# Reading a nanobody interface with a Deinococcus N-acetyltransferase

The starting design is a 117-residue nanobody that sets its three binding loops (CDRs) and part of its framework against a Deinococcus N-acetyltransferase.

Target: MSDITIRNQTELKHYEAVLNGEVVAFAEYRPLEGAVMFAHTEVNESIEGKGIGSALIRQALDETRAAGKWVIPMCPFVVGFIQRHPEYVEAVNPQHRRIFGI

Starting design: QVQLQESGGGLVQPGGSLRLSCAASGSIFGTIFDGWYRQAPGKQRELVAAILMYGRLLYADSVKGRFTISRDNAKNTVYLQMNSLKPEDTAVYYCTAVYEYSPRFYWGQGTQVTVSS

Folding the sequences together gives this model.
Amino acid sequence: MSDITIRNQTELKHYEAVLNGEVVAFAEYRPLEGAVMFAHTEVNESIEGKGIGSALIRQALDETRAAGKWVIPMCPFVVGFIQRHPEYVEAVNPQHRRIFGI
Amino acid sequence: QVQLQESGGGLVQPGGSLRLSCAASGSIFGTIFDGWYRQAPGKQRELVAAILMYGRLLYADSVKGRFTISRDNAKNTVYLQMNSLKPEDTAVYYCTAVYEYSPRFYWGQGTQVTVSS
Repeated sequence: MSDITIRNQTELKHYEAVLNGEVVAFAEYRPLEGAVMFAHTEVNESIEGKGIGSALIRQALDETRAAGKWVIPMCPFVVGFIQRHPEYVEAVNPQHRRIFGI
Repeated sequence: QVQLQESGGGLVQPGGSLRLSCAASGSIFGTIFDGWYRQAPGKQRELVAAILMYGRLLYADSVKGRFTISRDNAKNTVYLQMNSLKPEDTAVYYCTAVYEYSPRFYWGQGTQVTVSS
């Protein structure tokens, strides 16, 4: 059973993906007034190519949008996700899109 | 409370250089973002250069190779070195920063840069 759990560790300011009891990916963030700044993403090399990093970012961005907050994609992994999933461009403030290439 | 103050703007000929400074005062620990925005008349404000957490630098395509952002931590000052200036760089330049434990964008008042013959 491939049980991936994605959870928001608010005290640590990161989302994490847990597989078989181990954190295999995380996305660090900083909450701001009206926005969440995603600063750094790490995905364990052993699980690269399995879509876990994308699932992690999708949930993080979906929850940020549901909270009515802008996404600030400081992390290249998040920028790459948005480039592959253009429906997420609207989550980013138009004033920021050019510098991030989205 | 943090206050940001820009300086170094002015009038310069095309091809010239300016260095903008953004001095921070107050007691905030942990810089998570430093940035320079600009706004030309009738246009949206745009982010043109940034220093991110962990030191990554970003530049808008229109300024890459001509502008350099840097930070002097001892002086709590961020610089924007602007070389090979073009008339299209004419704008009010604003610095901005975000700090740990004070999770908002702080803004300076702006400094005018005018590039014309």

Numbering runs sequentially along each chain, not by an antibody scheme. All structures and binding effects here are computed predictions, and none is measured.

CDR1 and CDR3 cover target strand residues including Arg30, Leu32 and Met37. CDR2 stretches from the target's Glu28, across its Met74 loop, to a helix carrying Ile99 and Phe100, which the framework also meets. Each step mutates the baseline, the best design so far.

## CDR2 and the neighbouring CDR3

Does Y59W weaken binding?

Result: Yes, it is predicted to. The binder's Tyr59 only grazes target Ile99, and with tryptophan the complex has no reliable pose. The larger ring may be hard to accommodate.

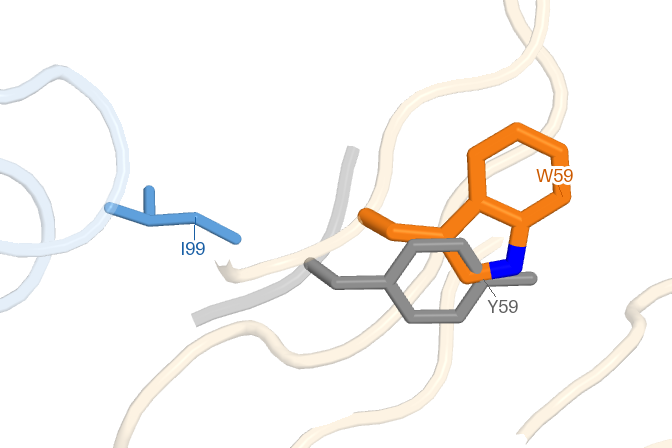
Y59W beside target Ile99, with the old side chain gray, the new one orange and target residues blue, as in all close-ups. Here and below, any dashes link polar atoms that lie close in one sampled model; the text goes by what most predictions agree on, which may be fewer bonds.

What verdict would you give Y59H?

Result: Neutral; predicted binding is about flat. Histidine brushes target Ile99 as tyrosine does, suggesting that the phenol contributes little. The baseline keeps Tyr59.

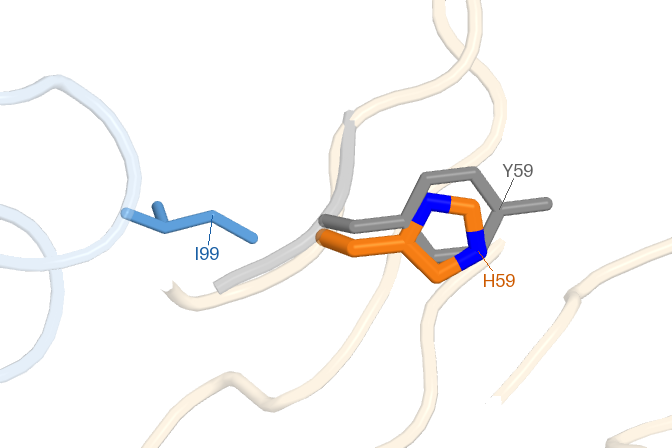
Y59H beside target Ile99.

Should M53Q be kept, cut or met with indifference?

Result: Cut; predicted binding worsens sharply. The binder's Met53 rests against target Arg30 and Ala39, whereas glutamine yields no dependable pose. Its length is similar, but a polar amide probably suits this surface less well.

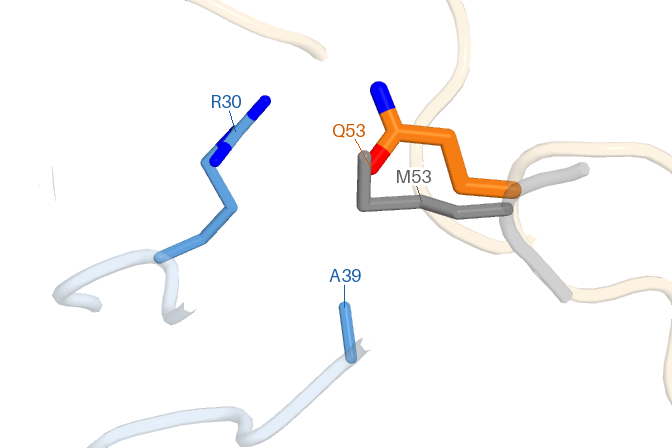
M53Q, overlaid on the earlier pose, with target Arg30 and Ala39.

In what direction, if any, do R56I, P103T and F105Y together move binding?

Result: Steeply downward in the prediction, with no trustworthy pose. In the baseline, Arg56 hydrogen-bonds to the target's Met74 backbone and touches Pro76. Pro103 lies on target Leu32 and shares a backbone hydrogen bond with Glu33, while Phe105 covers target Leu32 and Ile72. Isoleucine cannot replace arginine's side-chain bond, but the blame cannot be apportioned.

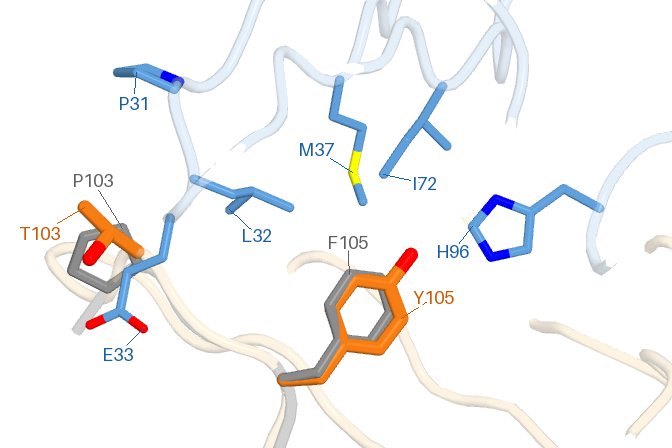
F105Y and P103T, overlaid on the earlier pose, near target Leu32, Glu33 and Ile72.

If built, would M53F beat the baseline?

Result: Probably not; it is predicted to fall short, and its pose is uncertain. Phenylalanine is hydrophobic too, so methionine's fit against target Arg30 and Ala39 may also depend on a slim, flexible shape.

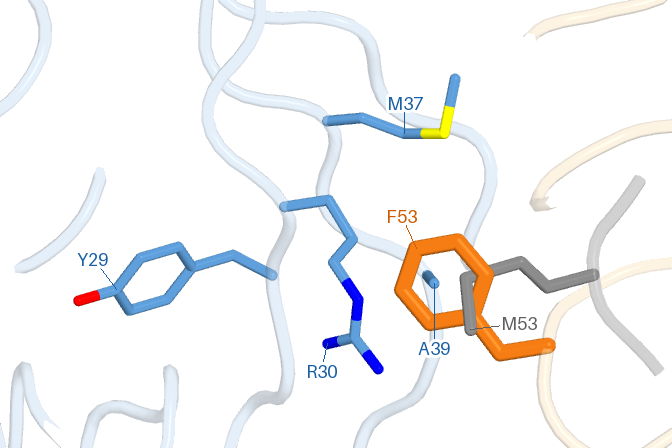
M53F near target Tyr29, Arg30, Met37 and Ala39.

Does Y54H weaken binding?

Result: Yes, according to the prediction. The binder's Tyr54 hydrogen-bonds to target Glu28, while histidine holds no steady contact. It can donate a hydrogen bond but is probably too short here.

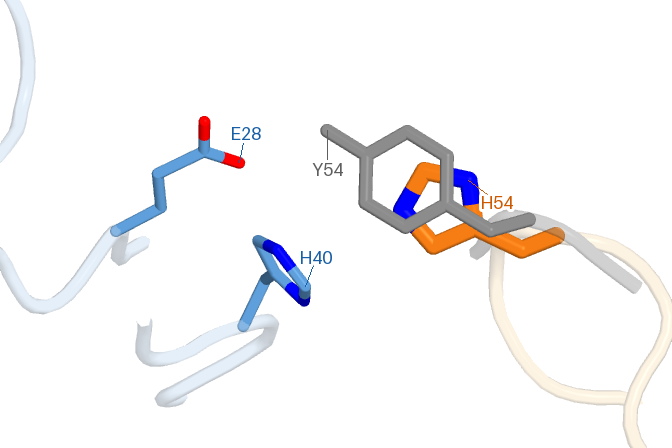
Y54H with target Glu28 and His40.

What is your verdict on L58G?

Result: Very unfavourable; expected binding drops a long way. The binder's Leu58 nestles against target Ile99 and Phe100, and glycine gives no reliable pose. Removing the side chain probably uncovers this hydrophobic patch and loosens the backbone.

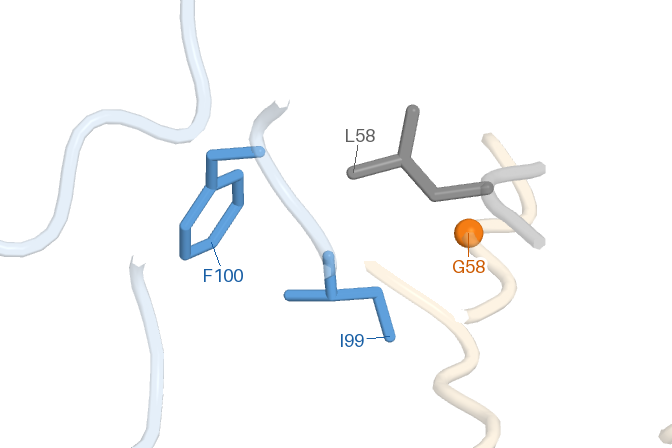
L58G with target Ile99 and Phe100.

What is your call on A50Q: keep, cut or indifferent?

Result: Cut; modelled binding is far weaker, and the pose cannot be trusted. The binder's Ala50 has no steady target contact to lose. Glutamine may instead force a long polar group into tight, hydrophobic surroundings.

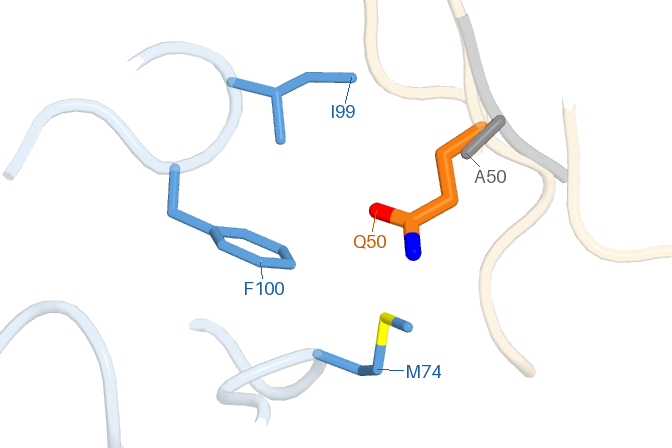
A50Q, overlaid on the earlier pose, near target Met74, Ile99 and Phe100.

Which way, if any, does Y54M move binding?

Result: Far downward, as computed, leaving no dependable pose. Methionine cannot donate tyrosine's hydrogen bond to target Glu28. Together with Y54H, this suggests a need for both reach and a donor.

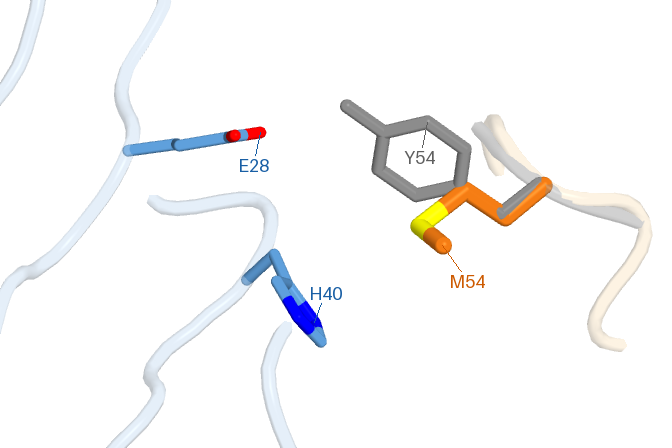
Y54M, overlaid on the earlier pose, with target Glu28 and His40.

## CDR3 at the strand edge

Would a P103E variant outperform the baseline?

Result: Most likely, yes; predicted binding improves, and P103E joins the baseline. Glutamate keeps the backbone hydrogen bond to target Glu33 but gives up proline's packing on Leu32. Elsewhere, the binder's Tyr37 gains contact with target Gln95, and its Leu47 gains a backbone bond to Gln95 and packing on His96. The salt bridge from binder Glu100 to target Lys13 disappears. Releasing proline's constraint may let the whole nanobody settle differently.

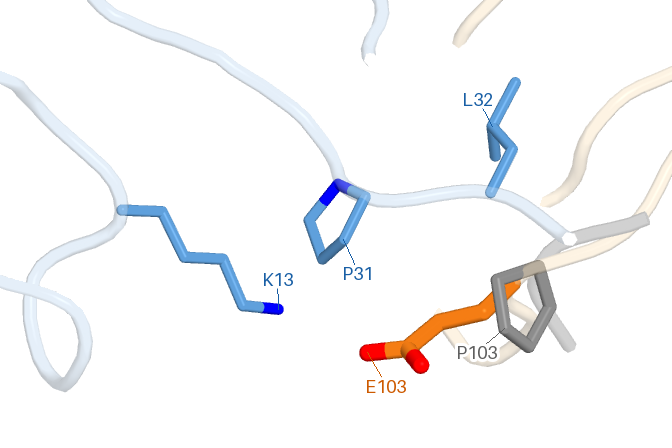
P103E near target Lys13, Pro31 and Leu32.

## Across the three loops

Does L58F weaken binding?

Result: Yes, severely in the model. Leucine's packing on target Ile99 and Phe100 gives way to an uncertain pose. With these neighbours, a rigid ring may not fit.

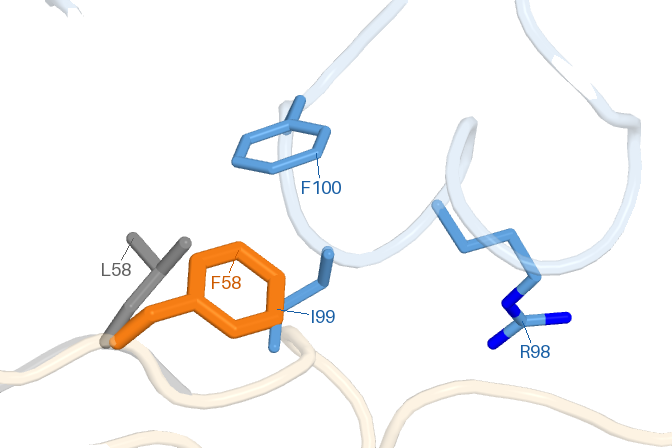
L58F, overlaid on the earlier pose, near target Arg98, Ile99 and Phe100.

How would you judge I32D, L58A and E103D together?

Result: Very unfavourable; predicted binding falls steeply, with no credible pose. In the baseline, Ile32 leans on target Arg30, Leu58 covers target Ile99 and Phe100, and Glu103 bonds to target Glu33 through the backbone. Lost hydrophobic packing is a plausible cause, but no mutation is isolated.

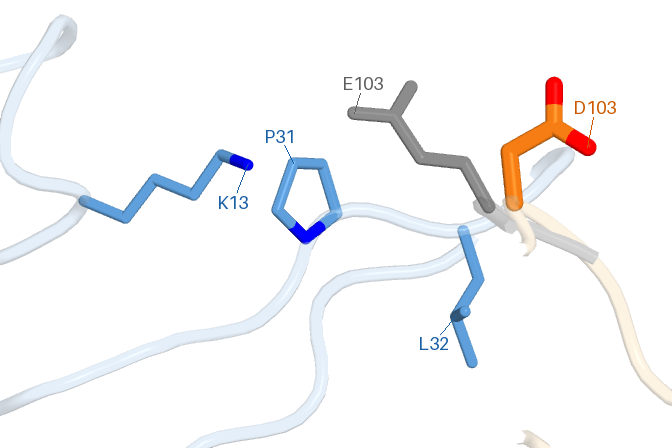
E103D near target Lys13, Pro31 and Leu32.

Keep, cut or indifferent: I32M, A50I and Y59P together?

Result: Cut; computed binding is much worse, and no reliable pose emerges. The binder's Ile32 sits on target Arg30, while its Ala50 and Tyr59 skim target Ile99. Crowding at 50, backbone strain from proline or altered packing at 32 could each contribute.

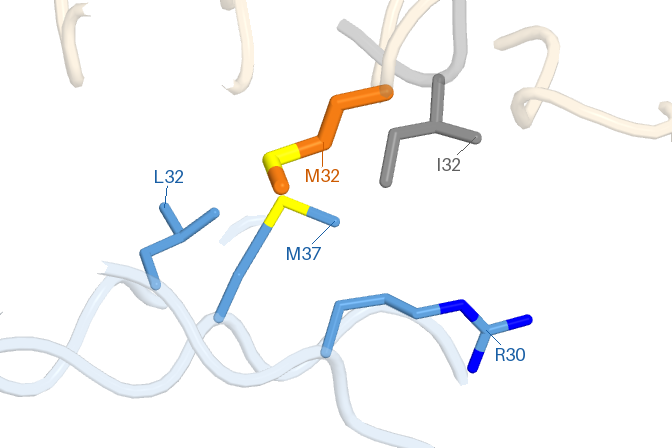
I32M near target Arg30, Leu32 and Met37.

## CDR2 from Glu28 to the helix

In what direction, if any, does Y59S move binding?

Result: Upward in the prediction, so Ser59 enters the baseline. Like tyrosine, serine only grazes target Ile99, so its own contacts do not explain the gain. The binder's Tyr54 now also packs on target Glu28. A smaller residue may let CDR2 seat better, which fits tryptophan's poorer showing.

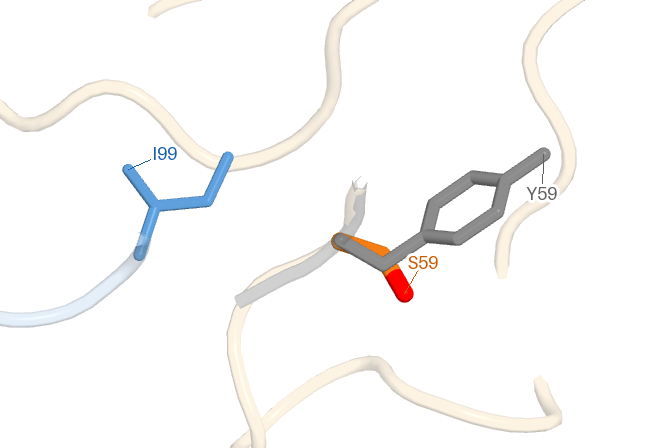
Y59S beside target Ile99.

If built, would M53D bind better than the baseline?

Result: Probably not; it is expected to fall short. Methionine's packing on target Arg30 and Ala39 shrinks to faint contact with Ala39 and Met74, and no salt bridge to Arg30 forms. The binder's Tyr54 also loses its bond and packing with target Glu28. Aspartate may be too short, and repelled by that glutamate.

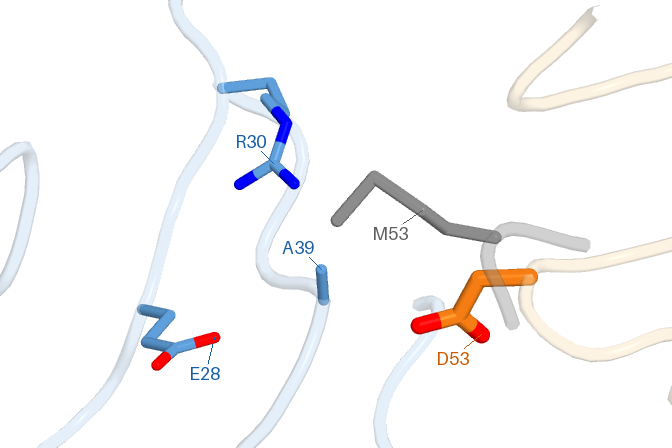
M53D with target Glu28, Arg30 and Ala39.

Do L52N, R56Y and L58F together weaken binding?

Result: No, they are predicted to strengthen it, and all three pass into the baseline. Asn52 retains leucine's packing on target Met74 and adds hydrogen bonds to the target backbone at Ala39 and Met74. Tyr56 gives up arginine's bond to Met74, bonds to target His40, and packs on His40, Cys75 and Pro76. Phe58 still covers target Ile99 and Phe100 and also reaches Met74 and Cys75.

Elsewhere, binder Ile32 and Met53 gain target Met37, and binder Ala50 gains Met74, while the framework loses contacts with target Pro94 and Gln95. L58F alone fares badly on an earlier baseline, so its ring may need these new neighbours or Ser59. The credit belongs to the combination.

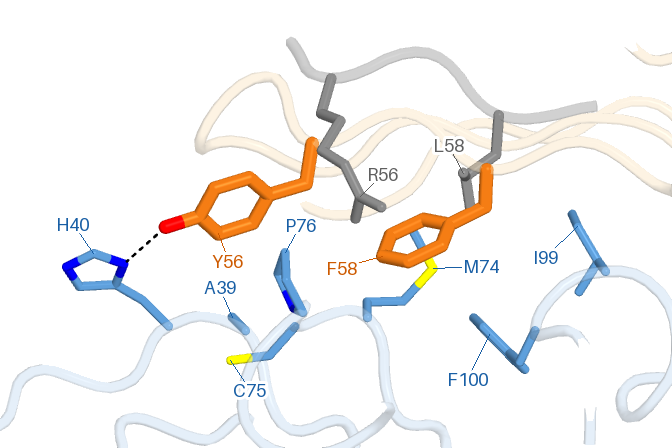
L58F and R56Y with target His40, Met74, Cys75, Pro76, Ile99 and Phe100.

## CDR1 against the strands

What verdict would you give I32A?

Result: Unfavourable; predicted binding goes down. The binder's Ile32 packs against target Arg30 and Met37, which alanine hardly reaches. Binder Glu100 regains its salt bridge to target Lys13 and packs on Arg30, but this apparently cannot make up for the lost bulk.

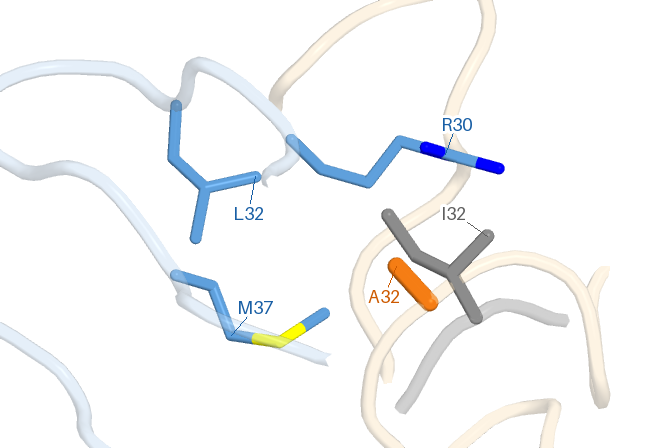
I32A near target Arg30, Leu32 and Met37.

## What this target wants

The best design carries L52N, R56Y, L58F, Y59S and P103E. Its modelled interface is confident, and it is predicted to bind far better than the start.

Final design: QVQLQESGGGLVQPGGSLRLSCAASGSIFGTIFDGWYRQAPGKQRELVAAINMYGYLFSADSVKGRFTISRDNAKNTVYLQMNSLKPEDTAVYYCTAVYEYSERFYWGQGTQVTVSS

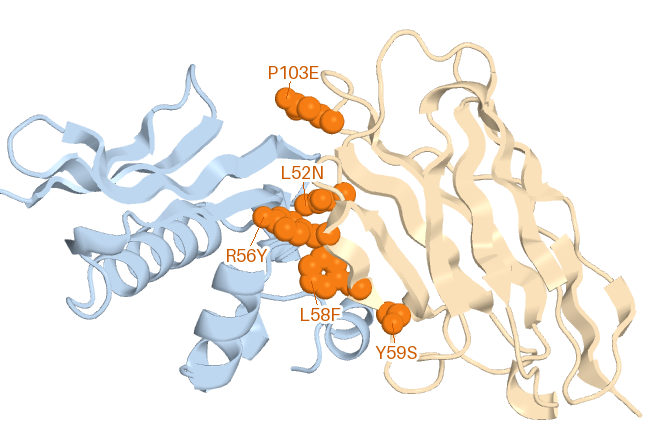
The final complex, with the target pale blue, the binder pale orange and side chains that differ from the start as orange spheres.

The predictions favour an interface centred on CDR2. Binder position 53 suits a flexible hydrophobic methionine against target Arg30 and Ala39, and 54 a tyrosine that reaches Glu28. Asn52, Tyr56 and Phe58 are favoured as a set, combining hydrogen bonds with packing around the target's Met74 loop and helix. Positions 50 and 59 do best small.

Around that centre, the predictions favour hydrophobic bulk at binder position 32 and glutamate at 103, with its backbone bonded to target Glu33. Other contacts persist without being tested singly: binder Phe33 on Met37 and Met74, Val98 and Phe105 on Leu32, Tyr37 and Leu47 on the helix, and salt bridges from binder Glu46 to Arg98 and Glu100 to Arg30.

They argue against polar or bulky aromatic replacements at 53, losing the tyrosine at 54, glutamine at 50, tryptophan at 59, stripping the side chain at 32 or 58, and introducing Phe58 without its accompanying mutations.